Side-chain changes in a nanobody against a DUF2493 domain-containing protein

The starting design is a nanobody of 123 residues: QLQLVETGGGLVKPGGSLRLSCVVSGFTVSEYFMAWVRQAPGKELEWVSTIHSKYRVTYYEDSVRGRFTISTDNAKNTLYLQMSSLKPEDTAVYYCARSRGGFNFSVKSLDPWGQGTQVTVSS

Its target is a DUF2493 domain-containing protein: MKELRVIIAGGRDFDDFPLLMNKCIEIIAEETKKDDSLEKIRIVSGTARGADKLGEQYAQIAHYDVSRFSADWDTYGKSAGYRRNAEMAKFASEDGNIGVLIVFWDGKSRGTKHMIDLAKRYGLDVHIVSY

Predicted complex (target, then binder):
């Protein structure tokens, strides 16, 4: 079963749920038009506060399945976020699925920039929403 | 039993207006993504518009943006499509449906959906 796997990520201070919902609806509509063999939409969450959490809320309302990737700060310290982001990008692009990043970015966050760079490296379609 | 009943279709001249209604029973329209889709003769289904009234979210396909308005009357559990500036290419059977996930262009994502109402735009 071919899925559209959508990572919703961004700033930990992002709190504009209406913007997130409207952008996700537009972008998902655009992406699903590219491939008529898609049968499922899955939201991929890094479980952080802000954009990640709002993305999970959107998935609940839209009745999409959610795959959650938590950072192991106790084991990996400062590198935990990077490792989690790499796991998400790999998951989103594996097994012939279509991977998408929707990212809400203030233009300043280095963690968000890193997620963008990883998504590009893994061949995900990247959509940056400025706030 | 879930039921959606479309009404309000008909024959209208180019440039005219119609309002489609979809009376829903068996579930609360404001709790779900609701959609209008259409099918012209010999064509595939085309997604027209989507609403989630609880969260005040709407989406319109490019060909109808600015001409059509989706709305609900939650007290009557009814979905509407106000169509203005109608063109011959808007001729189709229009269906209302509950959409899983906002936008999923597979017929499988529409459950339930109505029997449809014919809109014909012609001189």
């Amino acid at each position: 079963m071919k899925e559209l796997r959508v990572i919703i990520a961004g700033g930990r201070d992002f709190d504009d749920f209406p913007l997130l919902m409207n952008k996700c609806i537009e972008i998902i509509a655009e992406e699903t038009k590219k491939d008529d063999s898609l049968e499922k939409i899955r939201i991929v969450s890094g479980t952080a506060r802000g954009a990640d959490k709002l993305g999970e809320q959107y998935a609940q309302i839209a009745h999409y399945d959610v795959s959650r990737f938590s950072a192991d700060w106790d084991t990996y310290g400062k590198s935990a976020g990077y490792r989690r982001n790499a796991e998400m990008a790999k998951f989103a692009s594996e097994d012939g699925n279509i991977g998408v990043l929707i990212v809400f970015w203030d233009g300043k966050s280095r963690g968000t920039k890193h997620m963008i760079d990883l998504a590009k490296r893994y061949g995900l379609d990247v959509h940056i929403v400025s706030y | 039993q879930l039921q959606l009943v479309e009404t309000g279709g008909g024959l209208v001249k180019p440039g005219g207006s119609l309002r489609l209604s979809c009376v829903v029973s068996g579930f609360t329209v404001s709790e779900y993504f609701m959609a209008w889709v259409r099918q012209a003769p010999g064509k595939e289904l085309e997604w027209v518009s989507t609403i989630h009234s609880k969260y005040r979210v709407t989406y319109y396909e490019d060909s109808v943006r600015g001409r059509f308005t989706i709305s609900t009357d939650n007290a009557k559990n009814t979905l509407y499509l106000q169509m203005s500036s109608l063109k011959p290419e808007d001729t189709a059977v229009y269906y209302c449906a509950r959409s899983r996930g906002g936008f999923n262009f597979s017929v499988k994502s529409l459950d339930p959906w109505g029997q449809g109402t014919q809109v014909t735009v012609s001189s």

Every structure and binding outcome here comes from computation, not experiment. Residues are numbered sequentially along each chain, not by an antibody scheme.

The binder sits on a largely hydrophobic, helical face of the target. Its CDR1 residue Phe33 rests against target Met21, Ile25, Ile61 and Ala62, while Tyr55, Val57 and Tyr59 of CDR2 cover an overlapping patch. In CDR3, the Gly101 backbone hydrogen-bonds to target Ala62 and Tyr64. Each mutant is compared with the parent sequence, meaning the best design so far.

Is the T58P mutant predicted to improve on the parent sequence?

Result: No, it is a step backward. Binder Thr58 in CDR2 only grazes target Asn22, yet with proline the model finds no reliable pose. So slight a contact does not explain the loss.

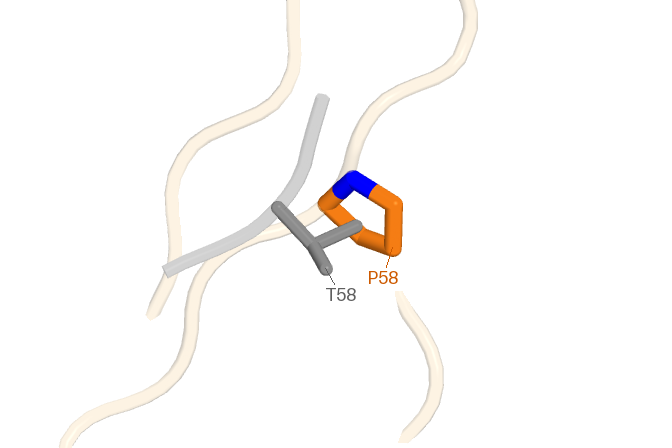
T58P, with no target residue near enough to draw; close-ups show old side chains in gray, new ones in orange and target residues in blue. These views use one predicted model apiece and draw its polar contacts as dashes; the text goes by what most predictions agree on, which may be fewer bonds.

If the binder carried V107P, would its predicted binding get stronger?

Result: No, it would stay about the same. Neither valine nor proline at this CDR3 position keeps in contact with the target, and the parent sequence is retained.

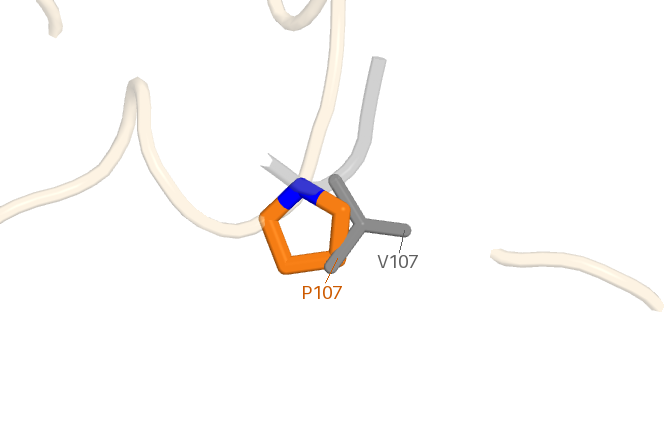
V107P, with no target residue close enough to show.

How would Y55F and V57Q alter the modelled interaction?

Result: They would weaken it. Binder Tyr55 lies against target Phe17, Met21 and Ile61, and binder Val57 against Met21 and Ile25. The mutant cannot be placed with confidence. Either the missing hydroxyl or a polar glutamine on this nonpolar patch could be responsible.

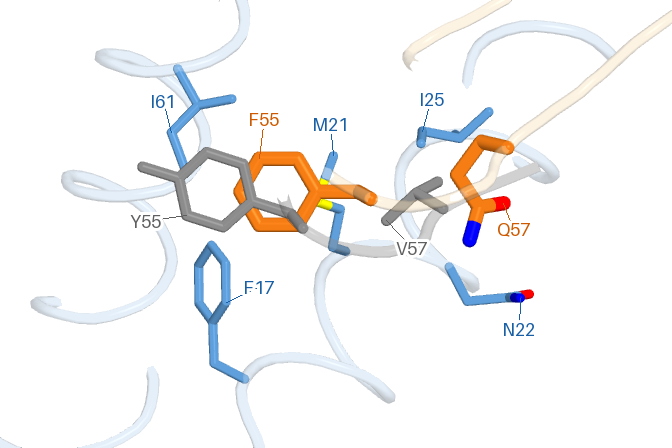
Y55F and V57Q with target Phe17, Met21, Asn22, Ile25 and Ile61.

What does F33Y do to predicted binding?

Result: It erodes it severely. Binder Phe33 nestles among target Met21, Ile25, Ile61 and Ala62, and the mutant has no dependable pose. Tyrosine adds only a hydroxyl, which suggests that this hydrophobic site lacks the room or a hydrogen-bond partner for it.

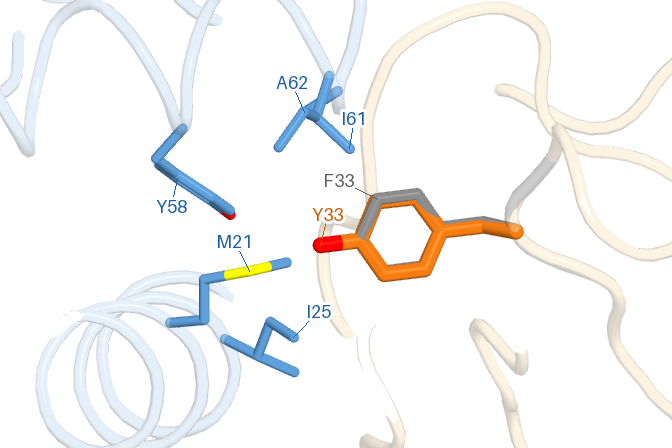
F33Y laid onto the parent's pose, with target Met21, Ile25, Tyr58, Ile61 and Ala62.

Is the binder expected to bind better or worse after F33W and F105I?

Result: Far worse, and no convincing pose emerges. Tryptophan may crowd the site that binder Phe33 fills, while isoleucine replaces a CDR3 ring that leans on target Thr32. Their effects cannot be separated.

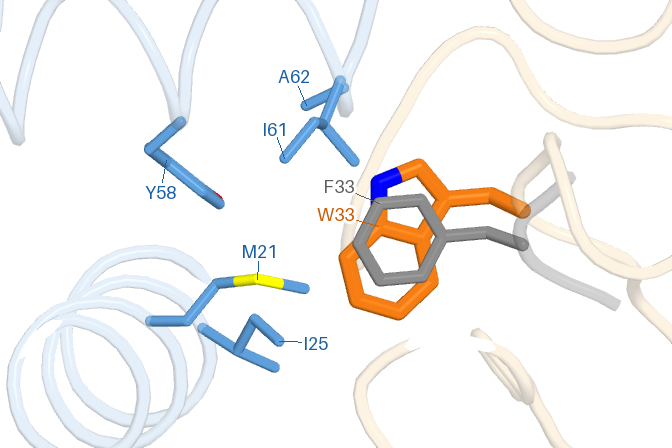
F33W among target Met21, Ile25, Tyr58, Ile61 and Ala62.

Is the mutant with N104L and V107P a predicted improvement?

Result: Yes, and it becomes the parent sequence. Binder Asn104 has no lasting contact, whereas Leu104 packs against target Ile25, plausibly extending the hydrophobic interface. Binder Pro107 stays off the target. The gain comes even though binder Gly101 loses its hydrogen bond to target Tyr64 and binder Phe105 leaves target Thr32. Since V107P alone makes little difference, leucine is the likelier cause, though the two may cooperate.

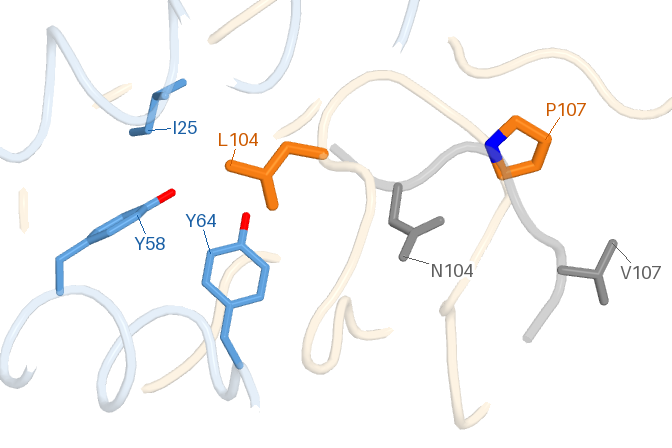
N104L and V107P, with the old binder laid onto the new pose beside target Ile25, Tyr58 and Tyr64.

If the binder carried H52R and F105N, would its computed binding get stronger?

Result: No, it would weaken sharply. In the new parent sequence, binder Phe105 covers target Ile25 and Ala29, and binder His52 just brushes target Ile61. The mutant's placement is uncertain, perhaps because a charged arginine and a small polar asparagine are poor partners for these nonpolar residues.

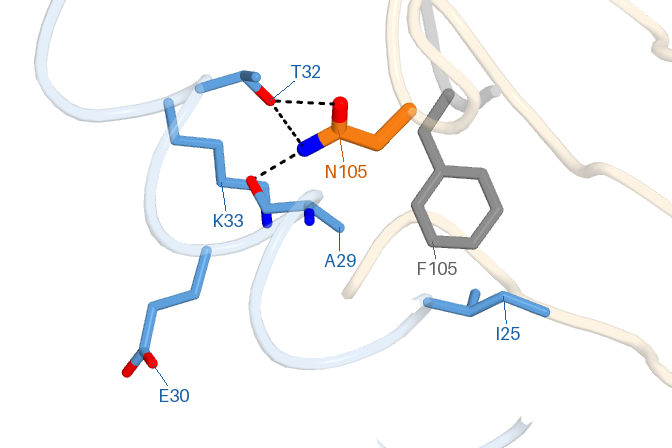
F105N with target Ile25, Ala29, Glu30, Thr32 and Lys33.

How would F33Y and Y55W affect the predicted interaction?

Result: They would weaken it greatly, leaving no trustworthy pose. Both changes enlarge binder rings that press on target Met21 and Ile61. F33Y is already very costly in the starting design, so this says little about tryptophan at 55.

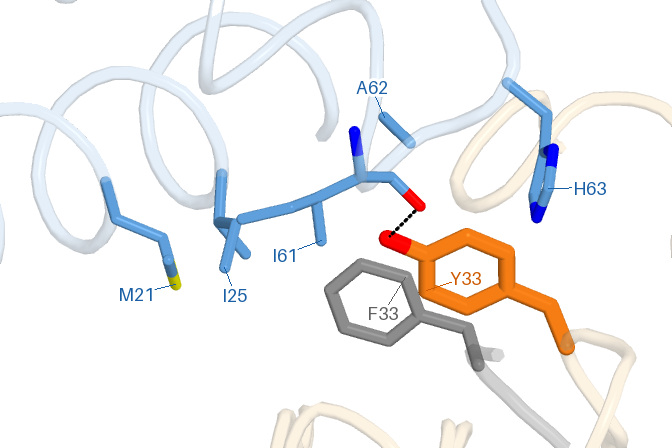
F33Y with target Met21, Ile25, Ile61, Ala62 and His63.

Briefly, what do K54G and K108S do to modelled binding?

Result: They erode it. Neither binder position holds a steady contact before or after, so the contacts offer no explanation. Removing two positive charges or loosening CDR2 with glycine might matter.

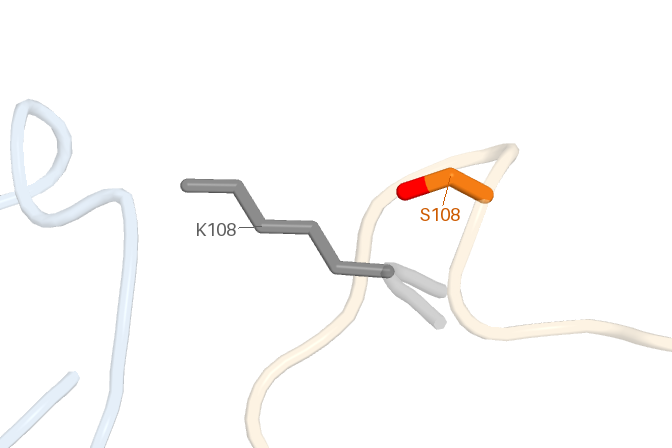
K108S, with the old binder laid onto the new pose and no target residue near enough to draw.

Would predicted binding be better or worse after Y55M?

Result: Much worse. Binder Tyr55 touches target Phe17, Met21 and Ile61. Methionine gives up Phe17 and adds Ile25, Tyr58 and Ala62 as the pose shifts. New hydrogen bonds form to target Ile61 and His63, but binder Phe33 loses target Met21 and Ile25, and binder Tyr59 also loses Ile25. The new contacts apparently cannot make up for displacing those rings.

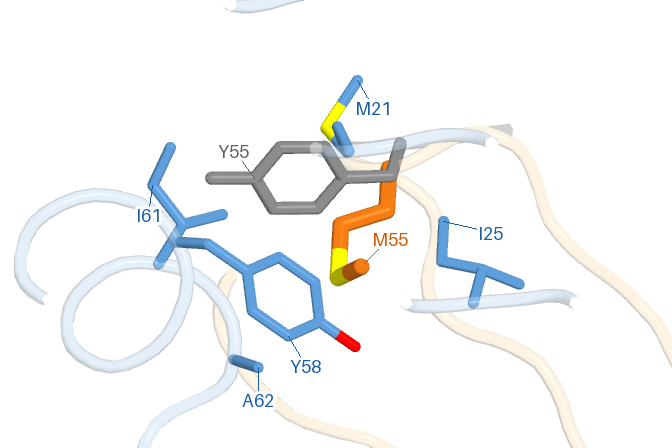
Y55M, with the old binder laid onto the new pose beside target Met21, Ile25, Tyr58, Ile61 and Ala62.

Is the Y59E mutant expected to improve on the parent sequence?

Result: No, it is a large step backward. Binder Tyr59 rests on target Ile25, and with glutamate no clear pose is found. The likely cost is trading a ring for a negative charge beside a hydrophobic residue, with target Glu26 also nearby.

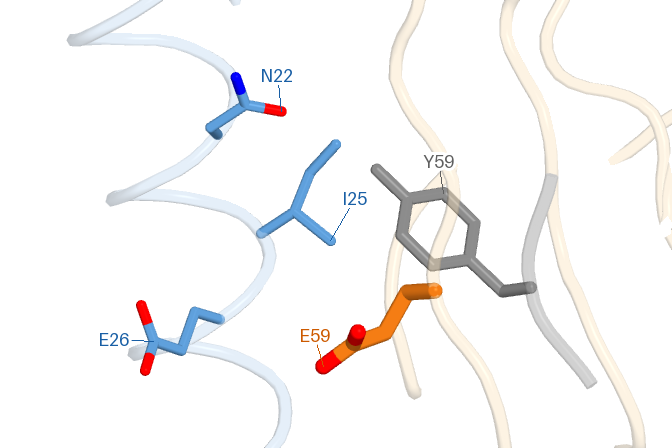
Y59E with target Asn22, Ile25 and Glu26.

If the current parent sequence carried T58P, would its predicted binding get stronger?

Result: Yes, much stronger, and the change is carried forward. Neither threonine nor proline at binder position 58 makes steady contact here, but binder Glu31 gains a backbone hydrogen bond to target His63. Proline restricts the backbone and may act indirectly. Because the same change harms the starting design, its benefit seems to depend on the arrangement adopted with N104L and V107P.

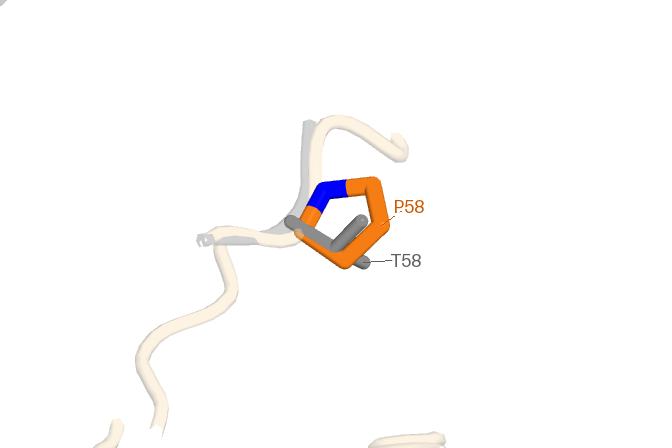
T58P, with no target residue within drawing range.

How would Y55L and F105Y alter the computed interaction?

Result: They would weaken it severely, and the pose becomes uncertain. Leucine removes the binder ring that meets target Met21 and Ile61, while tyrosine adds a hydroxyl to the ring on target Ile25 and Ala29. Either could disturb the hydrophobic fit.

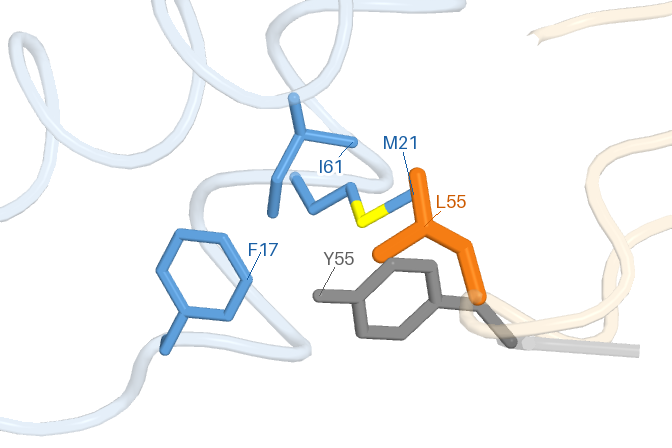
Y55L laid onto the parent's pose, with target Phe17, Met21 and Ile61.

In short, what do Y32E and S53D do to expected binding?

Result: They erode it badly. Binder Tyr32 lies against target His63, binder Ser53 has no regular partner, and the mutant cannot be placed reliably. The lost ring, the two added negative charges, or both may be the cause.

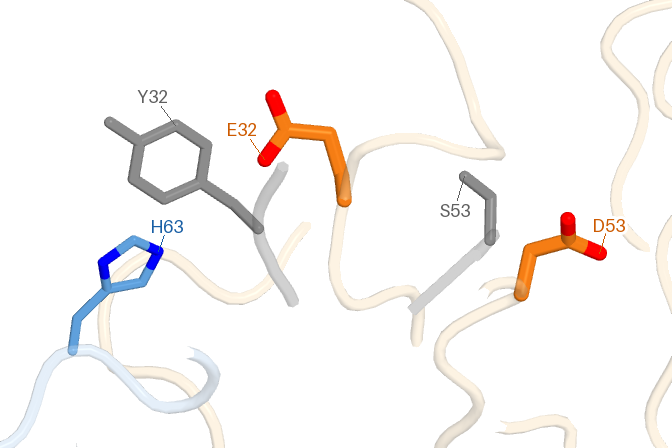
Y32E and S53D with target His63.

Is the binder predicted to bind better or worse after R100I and F105N?

Result: Far worse. Binder Arg100 packs against target His63, which isoleucine hardly reaches. Binder Asn105 keeps the contact with target Ala29 and hydrogen-bonds to its backbone and to Thr32, but loses the phenylalanine's contact with Ile25. These bonds, and some extra CDR2 packing, seem not to repay what the two changes remove.

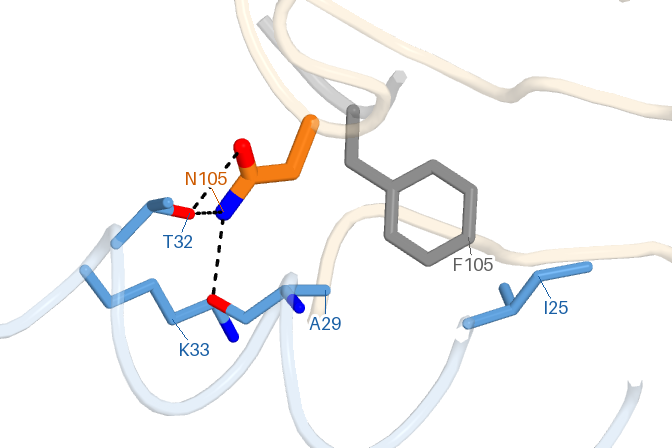
F105N with target Ile25, Ala29, Thr32 and Lys33.

Is the mutant with Y32E and S106R a modelled improvement?

Result: No, it is a long step backward. Unlike serine, binder Arg106 reaches the target, hydrogen-bonding to the backbones of Thr32, Asp35 and Leu38 and leaning on Asp36. However, binder Glu32 scarcely meets target His63, and the pose shifts. Binder Glu31 and Gly101 lose their hydrogen bonds to His63, and binder Lys108 loses its bond to target Asp36. These losses may outweigh the gains, though neither change is tested alone.

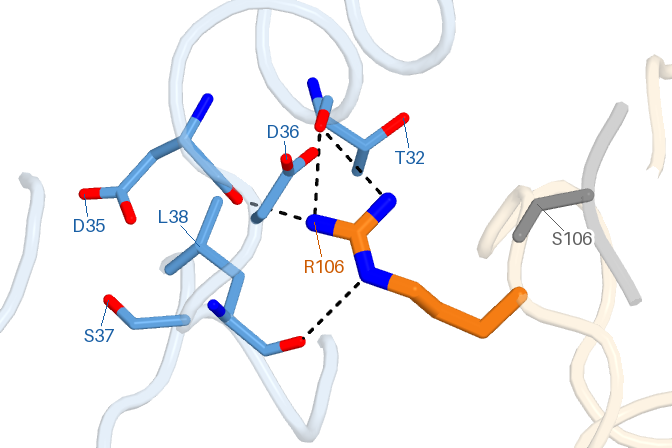
S106R with target Thr32, Asp35, Asp36, Ser37 and Leu38.

If the binder carried G101L and K108N, would its predicted binding get stronger?

Result: No, it would weaken greatly, with no credible pose. Binder Gly101 pairs backbone to backbone with target Ala62 and His63, a close approach that leucine may obstruct. Binder Lys108 now hydrogen-bonds to the backbones of target Asp36 and Leu38, which asparagine may be too short to reach.

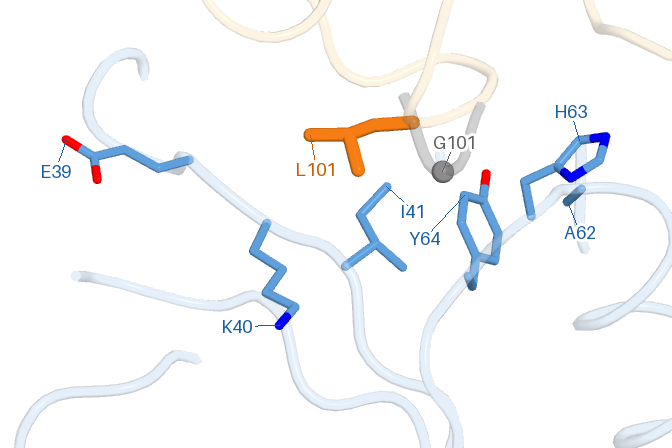
G101L with target Glu39, Lys40, Ile41, Ala62, His63 and Tyr64.

The best design overall carries T58P, N104L and V107P, has a confidently modelled interface, and is predicted to bind far better than the start: QLQLVETGGGLVKPGGSLRLSCVVSGFTVSEYFMAWVRQAPGKELEWVSTIHSKYRVPYYEDSVRGRFTISTDNAKNTLYLQMSSLKPEDTAVYYCARSRGGFLFSPKSLDPWGQGTQVTVSS

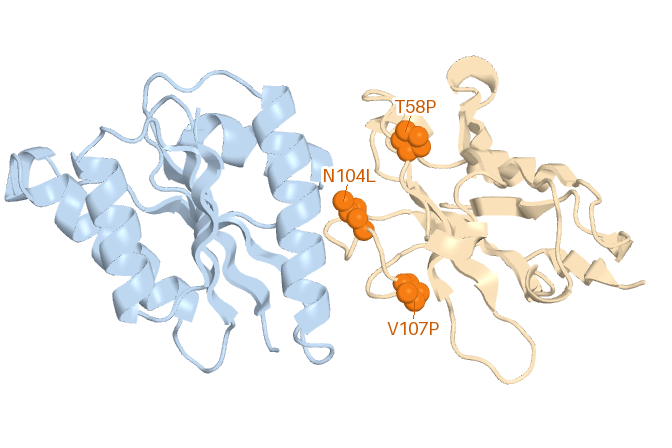
The final complex, with the target pale blue, the binder pale orange and side chains that differ from the start as orange spheres.

What does this target want from a binder?

The predictions favor hydrophobic cover over target Met21, Ile25, Ala29, Ile61 and Ala62, supplied by the binder's aromatic Phe33, Tyr55, Tyr59 and Phe105 and its aliphatic Leu104. Binder Phe103 extends the packing to target Thr32 and Leu38 through Ile41.

Around target Ala62, His63 and Tyr64, they favor backbone hydrogen bonds from binder Glu31, Gly101 and Gly102, with the ring of Tyr32 and the long side chain of Arg100 against the histidine. Binder Lys108 supplies a long hydrogen-bond donor for the target loop at Asp36 and Leu38. Proline at binder position 58 helps with N104L and V107P present, but hurts without them.

The clearest changes to avoid are a hydroxyl on binder Phe33, methionine at 55 and glutamate at 59. Replacing binder Tyr32, Arg100, Gly101, Phe105 or Lys108 is also disfavored, though only on the evidence of paired changes. In these predictions, new hydrogen bonds are a poor trade for established aromatic packing.